Mutating an antibody Fv against a bacterial sugar N-acetyltransferase

The starting design is an antibody Fv that sits across loops and a short helix toward the C-terminal end of bacterial dTDP-3-amino-3,6-dideoxy-alpha-D-galactopyranose 3-N-acetyltransferase.

Target sequence: MENFTTIGKKCKLETGSYITAYSVVEDYCFIAPNVTTTNDNYLGRTKERFKHFKGVTVRRGGRIGGGAVILPGLEIGRDAVVAAGAVVTKNVPPRQIWAGVPANYFRDTPEAQLLENQGWD

Starting design: VH: EVQLQQSGAELVRPGASVKLSCTASGFTSTDYSMHWVKQRPEQGLEWIGRILFVNLIARYAPKFQDKATITADTSSNTAYLQLSSLTSEDTAVYYCTRPRRGWLTTFGYWGQGTTLTVSS VL: DIQMTQTTSSLSASLGDRVTISCRASQDIYNELNWYQQKPDGTVKLLIYYTSNLQSGVPSRFSGSGSGTDYSLTISNLEQEDIATYFCQQGYSSPYTFGGGTKLEIK

Co-folded model of the target and the binder:
Amino acid sequence: MENFTTIGKKCKLETGSYITAYSVVEDYCFIAPNVTTTNDNYLGRTKERFKHFKGVTVRRGGRIGGGAVILPGLEIGRDAVVAAGAVVTKNVPPRQIWAGVPANYFRDTPEAQLLENQGWD
Amino acid sequence: EVQLQQSGAELVRPGASVKLSCTASGFTSTDYSMHWVKQRPEQGLEWIGRILFVNLIARYAPKFQDKATITADTSSNTAYLQLSSLTSEDTAVYYCTRPRRGWLTTFGYWGQGTTLTVSS
Amino acid sequence: DIQMTQTTSSLSASLGDRVTISCRASQDIYNELNWYQQKPDGTVKLLIYYTSNLQSGVPSRFSGSGSGTDYSLTISNLEQEDIATYFCQQGYSSPYTFGGGTKLEIK
Repeated sequence: MENFTTIGKKCKLETGSYITAYSVVEDYCFIAPNVTTTNDNYLGRTKERFKHFKGVTVRRGGRIGGGAVILPGLEIGRDAVVAAGAVVTKNVPPRQIWAGVPANYFRDTPEAQLLENQGWD
Repeated sequence: EVQLQQSGAELVRPGASVKLSCTASGFTSTDYSMHWVKQRPEQGLEWIGRILFVNLIARYAPKFQDKATITADTSSNTAYLQLSSLTSEDTAVYYCTRPRRGWLTTFGYWGQGTTLTVSS
Repeated sequence: DIQMTQTTSSLSASLGDRVTISCRASQDIYNELNWYQQKPDGTVKLLIYYTSNLQSGVPSRFSGSGSGTDYSLTISNLEQEDIATYFCQQGYSSPYTFGGGTKLEIK
């Protein structure tokens, strides 16, 4: 976990996952192995990059598949799923599964999988 | 074309039960839910609950937990709302509604509404 | 429960006007705000979803905006067919609550 990053309750972060600084991971998120998040669109060039560092936000119940890459400043919506190996270049809406390179809508999150339907309260 | 057709108006006495129906047509998947919404004059719209067709599990708003029972018959693509121990507070129009594709909590399709009148 | 408040319950405007209807949530709903139109005959239809997306078949004179707790629906170039009651609804957390509605009349 990097500086200025918060991790919510009941999250599972698997081996090899890298959560950059300035990130927020809300409650009940699952981050599979080897997920990479980034916070620098300038890739280490120019001093301008210090004004634009942006972590990622994973909303409550967000799930990220193994080997996925999340570009700087993006939000993974509530109960959204990022498929394994996906490269996320835009915000992922709530309750959707996004897949591919670049990631795009694949299908709705199956309703039986929604956090509210797990009985964990 | 996607359509939701609801059963006709009901006039019932206090203390009785009633079962309202909503039949969906034009859908190609059972991955979606059916929701029920109550509208009383001057009280606005209230979400009652929903049922998932894939497993027939219903969930309710706390206010309706002891009043409403939602069931479904997947073979006829029909959902039901049963209301028990009717009082004047249950007099309302009841809508069935279904999410639009891609947005599970955005109600894209609405039935025409069923008027329930509870009168002694 | 997340309370949705539409402080204006009734609104009169002239044909051709621009009208803005406000909706406030009791907590952040992260843009999961939808708008519905209910005609006098009781017919309900979706207008705007996820704050600003226009539903297919809805005239482009309808638009939505907002973030956080504050959202609005704008109708430009008001027409006679826009006589209806407008409801906001949050889709963020169950129970999925509605605003009290804003009845629009043409004077």

Numbering runs sequentially along each chain. All structures and outcomes here come from computed models of the complex, and none is measured.

Heavy-chain CDR3 lies over the target's P93, P94, R95, Q96 and D108. Beside it, heavy-chain S33 and L52 meet the target's helical E111, and heavy-chain D31 pairs with target R107. The light chain approaches the target's P94 and R95, and also reaches its R59, R78 and E116. This design is the first reference, and each new one is built from and compared with the best so far.

Light-chain Y50I leaves the Fv a much weaker predicted binder. The CDR2 tyrosine rests against target P94, whereas the isoleucine design cannot be placed reliably. An aromatic face suits a proline ring, and a shorter, branched side chain probably cannot stand in for it.

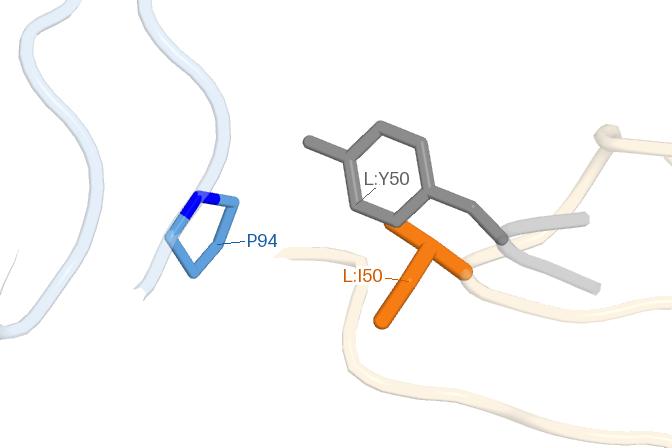
Light-chain Y50I beside target P94, with the old side chain gray, the new one orange and the target blue. These views use one predicted model apiece and draw its polar contacts as dashes; a bond that most other predictions lack is treated as absent in the text.

The computed verdict on heavy-chain T28D is improved binding. Neither residue at this CDR1 position keeps a steady hold on the target, so the contacts do not explain the gain. This design becomes the reference.

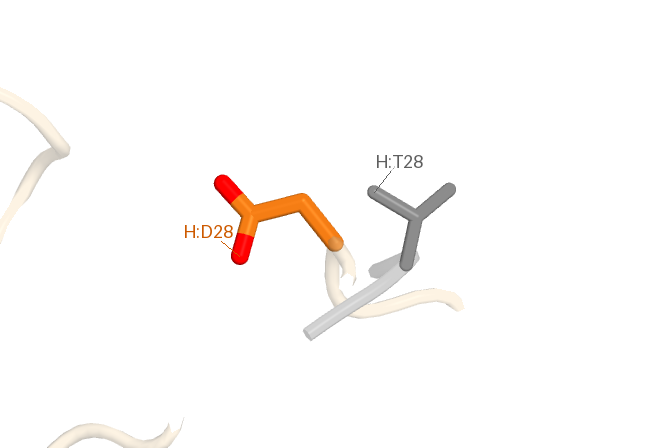
Heavy-chain T28D, with no target residue near enough to draw.

Following light-chain G91S, the modelled complex is much less stable. Serine keeps this CDR3 position's backbone hydrogen bond to target R95, while a bond between heavy-chain Y32 and target D108 disappears. That seems little for so large a drop; perhaps the loop needs glycine's small size or backbone freedom.

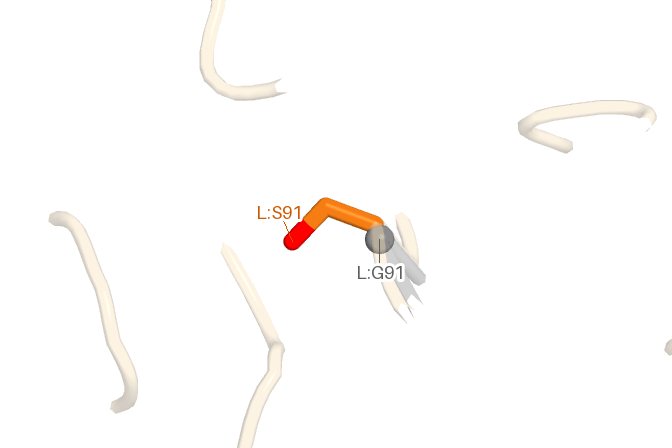
Light-chain G91S, with no target residue within drawing range.

Heavy-chain L52Q with light-chain Y30R leaves a far weaker binder in the prediction. In the reference, the CDR2 leucine lies against target E111 and A112, and the CDR1 tyrosine against target R59. The double mutant finds no dependable placement. A polar glutamine may cover the helix poorly, and arginine may repel arginine, but the effects cannot be separated.

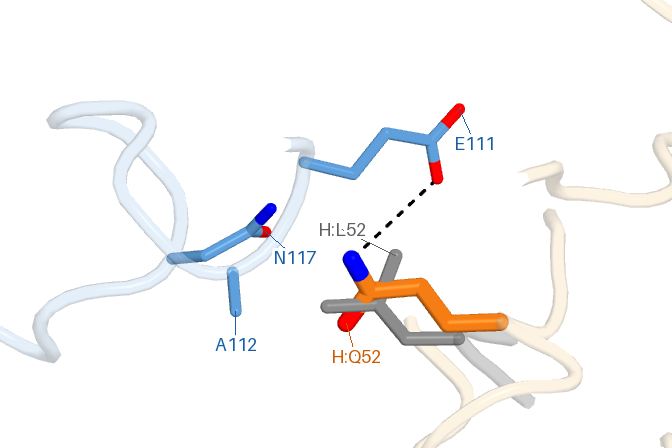
Heavy-chain L52Q with target E111, A112 and N117.

For light-chain S94P, the predicted verdict is essentially unchanged binding. The CDR3 serine only grazes target E116, and proline settles more fully against it. The added contact brings no clear benefit, and the serine stays.

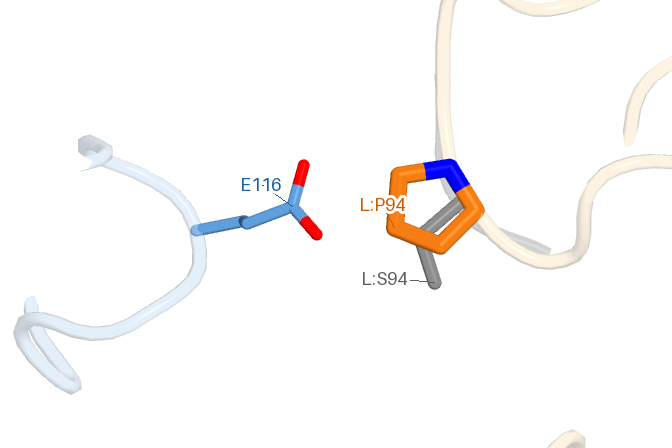
Light-chain S94P next to target E116.

Following heavy-chain P99Y and W103Y, both in CDR3, the complex is predicted to be more stable. Y99 lies against target E111, which the proline hardly reached. Y103 gives up tryptophan's packing against target P93 and P94 and only brushes P93, Q96 and D108. Heavy-chain D31 gains contact with target P110 and a hydrogen bond to the E111 backbone, while heavy-chain Y32 loses its bond to D108 and L104 leaves E111. A closer fit around the helix may outweigh the losses, though neither mutation can be credited alone. Both enter the reference.

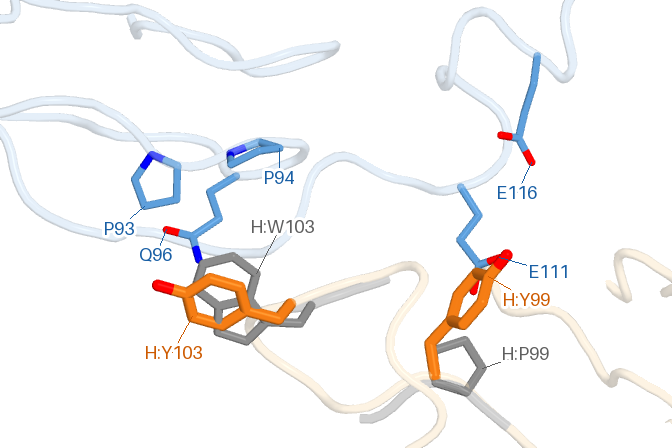
Heavy-chain W103Y and P99Y among target P93, P94, Q96, E111 and E116.

Heavy-chain Y99L with light-chain Y50T makes the Fv a much weaker binder in the model. Leucine scarcely reaches target E111, and threonine has no steady contact where tyrosine met target P94. Heavy-chain L104 returns to E111, but heavy-chain G102 loses its hydrogen bond to target Q96, light-chain E32 slips off target P94, and light-chain Y92 loses a bond to target R78. Either mutation could be responsible, although the result fits the earlier sign that light-chain position 50 needs its ring.

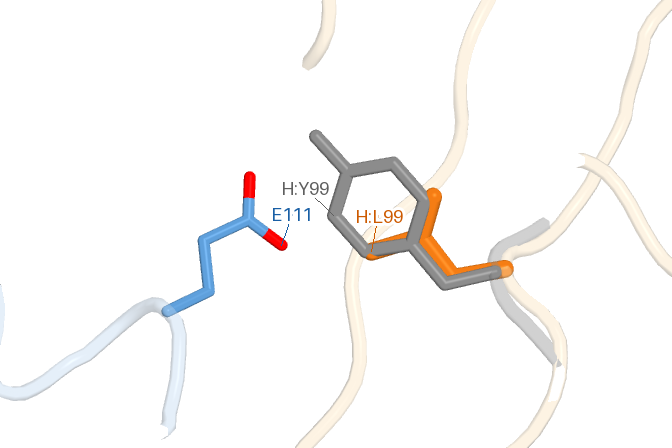
Heavy-chain Y99L near target E111, with the old binder laid onto the new pose.

The verdict on light-chain Y96R is improved predicted binding. The CDR3 tyrosine touches and hydrogen-bonds to target E116; arginine makes a salt bridge there instead. That pairing apparently outweighs both the nearby positive charge of target R95 and the loss of backbone hydrogen bonds between heavy-chain D31 and target E111 and between light-chain Y92 and target R78. This is the new reference.

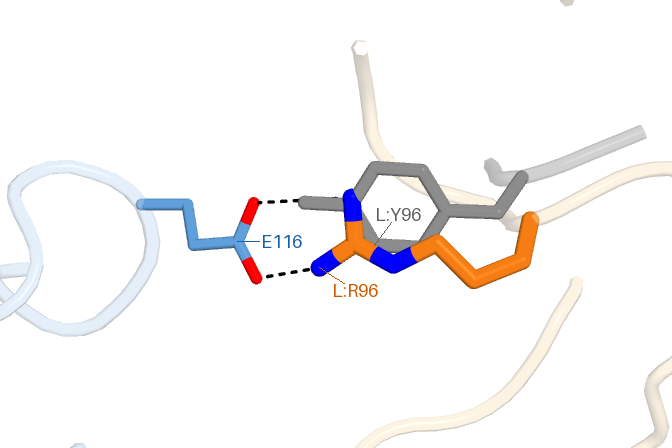
Light-chain Y96R facing target E116.

Following light-chain G91E, the computed complex is far less stable. The glycine by now only skims target R95, and glutamate makes a backbone hydrogen bond to target R78. Light-chain E32 and Y92 also gain bonds to R78, and heavy-chain L52 reaches target N117. However, heavy-chain G102 loses its bond to target Q96, and heavy-chain L104 lifts off target R95 and D108. Taken with the serine result, this suggests that a side chain here disturbs the fit of the neighboring loops.

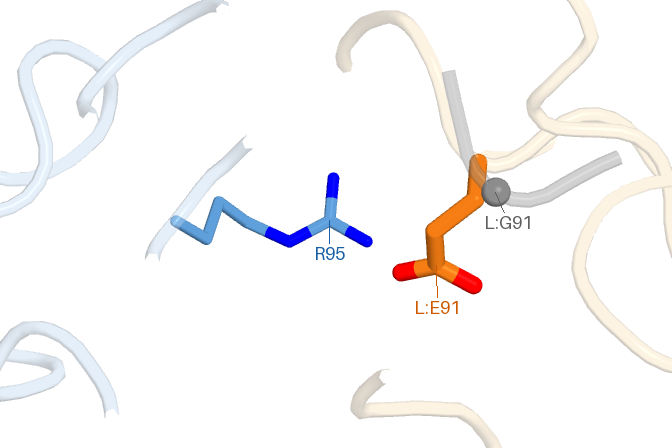
Light-chain G91E near target R95.

Heavy-chain S33G leaves the Fv a weaker predicted binder. The CDR1 serine hydrogen-bonds to target E111 through backbone and side chain, and glycine keeps only the backbone bond. New bonds from heavy-chain H35 to target E111 and heavy-chain Y32 to target D108 do not appear to make up for the hydroxyl.

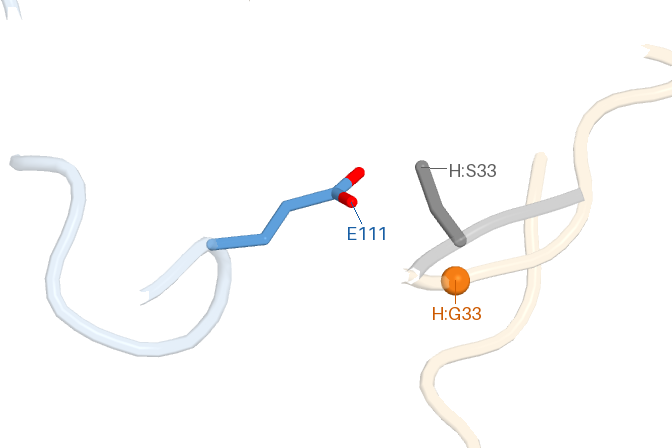
Heavy-chain S33G beside target E111.

For heavy-chain G102A with light-chain E32M, the modelled verdict is sharply reduced binding. The CDR3 glycine's backbone bonds to target Q96 and D108, while the CDR1 glutamate lies against target P94 and forms a salt bridge with R95. With both replaced, no trustworthy pose emerges. Methionine cannot supply the charge and alanine may strain the loop, but their shares are unknown.

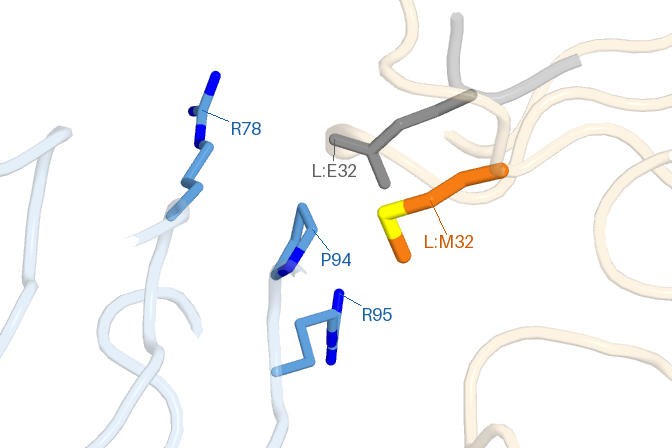
Light-chain E32M with target R78, P94 and R95.

Following heavy-chain L52R, the predicted complex is less stable. Arginine keeps leucine's contact with target A112 but loses that with E111 and forms no salt bridge, though light-chain Y92 regains its backbone bond to target R78. The position seems to call for compact nonpolar packing, despite the acid next to it.

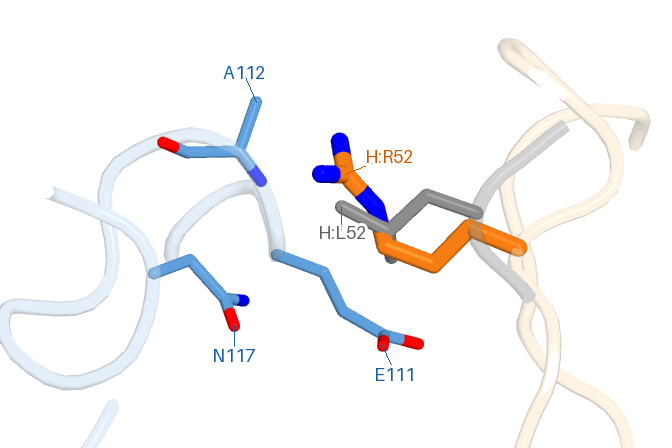
Heavy-chain L52R with target E111, A112 and N117.

Heavy-chain R59A leaves an about equally good binder in the model. This CDR2 arginine is only loosely in touch with target E116, N117 and G119, and alanine has no steady contact, so little seems to depend on it. The reference keeps the arginine.

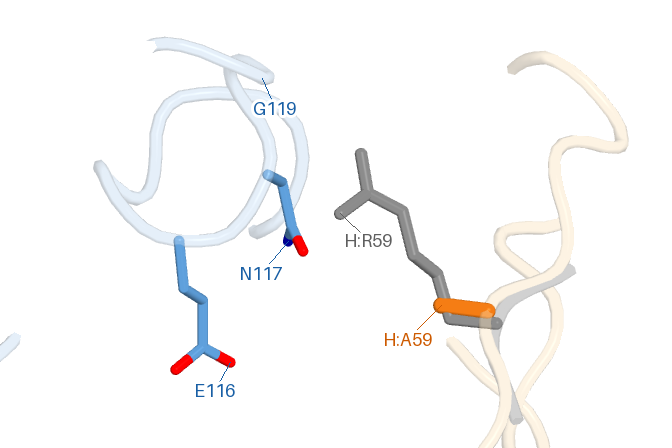
Heavy-chain R59A near target E116, N117 and G119.

The computed verdict on heavy-chain S33Y is greatly reduced binding. Tyrosine retains the backbone bond to target E111, lies against E111 and N117, and hydrogen-bonds to N117, but serine's side-chain bond to E111 is gone. Heavy-chain L104 gains contact with target E111 and L114, and light-chain Y92 with the target's R78. Meanwhile heavy-chain L52 and Y99 lose target E111, and heavy-chain Y103 loses target P93. The ring probably crowds its neighbors; with the glycine result, this points to a small hydroxyl side chain.

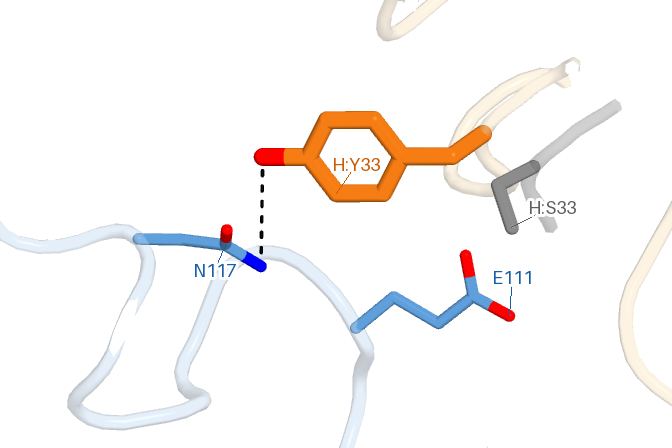
Heavy-chain S33Y with target E111 and N117.

The best design carries heavy-chain T28D, P99Y and W103Y and light-chain Y96R. It has a confidently modelled interface and is predicted to bind far better than the start.

Final design: VH: EVQLQQSGAELVRPGASVKLSCTASGFDSTDYSMHWVKQRPEQGLEWIGRILFVNLIARYAPKFQDKATITADTSSNTAYLQLSSLTSEDTAVYYCTRYRRGYLTTFGYWGQGTTLTVSS VL: DIQMTQTTSSLSASLGDRVTISCRASQDIYNELNWYQQKPDGTVKLLIYYTSNLQSGVPSRFSGSGSGTDYSLTISNLEQEDIATYFCQQGYSSPRTFGGGTKLEIK

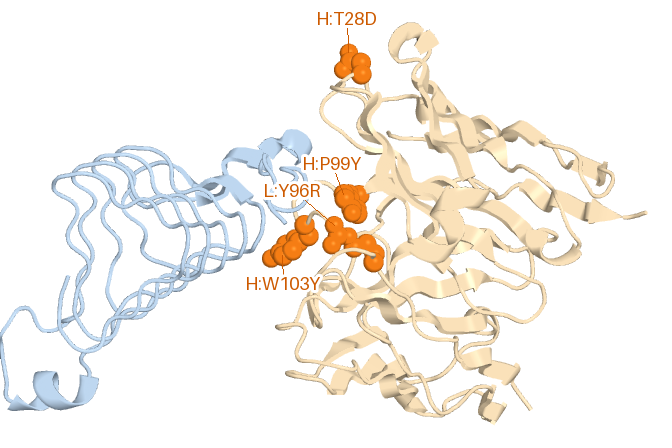
The whole final complex, with the target pale blue, the binder pale orange and side chains that differ from the start as orange spheres.

The predictions favor a binder that holds both the target's P93 to Q96 stretch and its helix at E111. At the first, they favor an aromatic at light-chain 50 against target P94 and glycine at light-chain 91. Light-chain E32 supplies an acid for target R95, and heavy-chain G102 and L104 supply backbone bonds and nonpolar packing, though these roles are read mainly from contacts. At the helix, they favor serine at heavy-chain 33, leucine at 52, and tyrosine at 99, the last accepted together with Y103. Target E116 is best met by arginine at light-chain 96, and aspartate at heavy-chain 28 helps for reasons unseen. Light-chain 94 and heavy-chain 59 tolerate the changes tried. The models argue against adding a side chain at light-chain 91, removing the ring at light-chain 50, putting arginine at heavy-chain 52, or shrinking or enlarging heavy-chain 33, even when new contacts appear in exchange.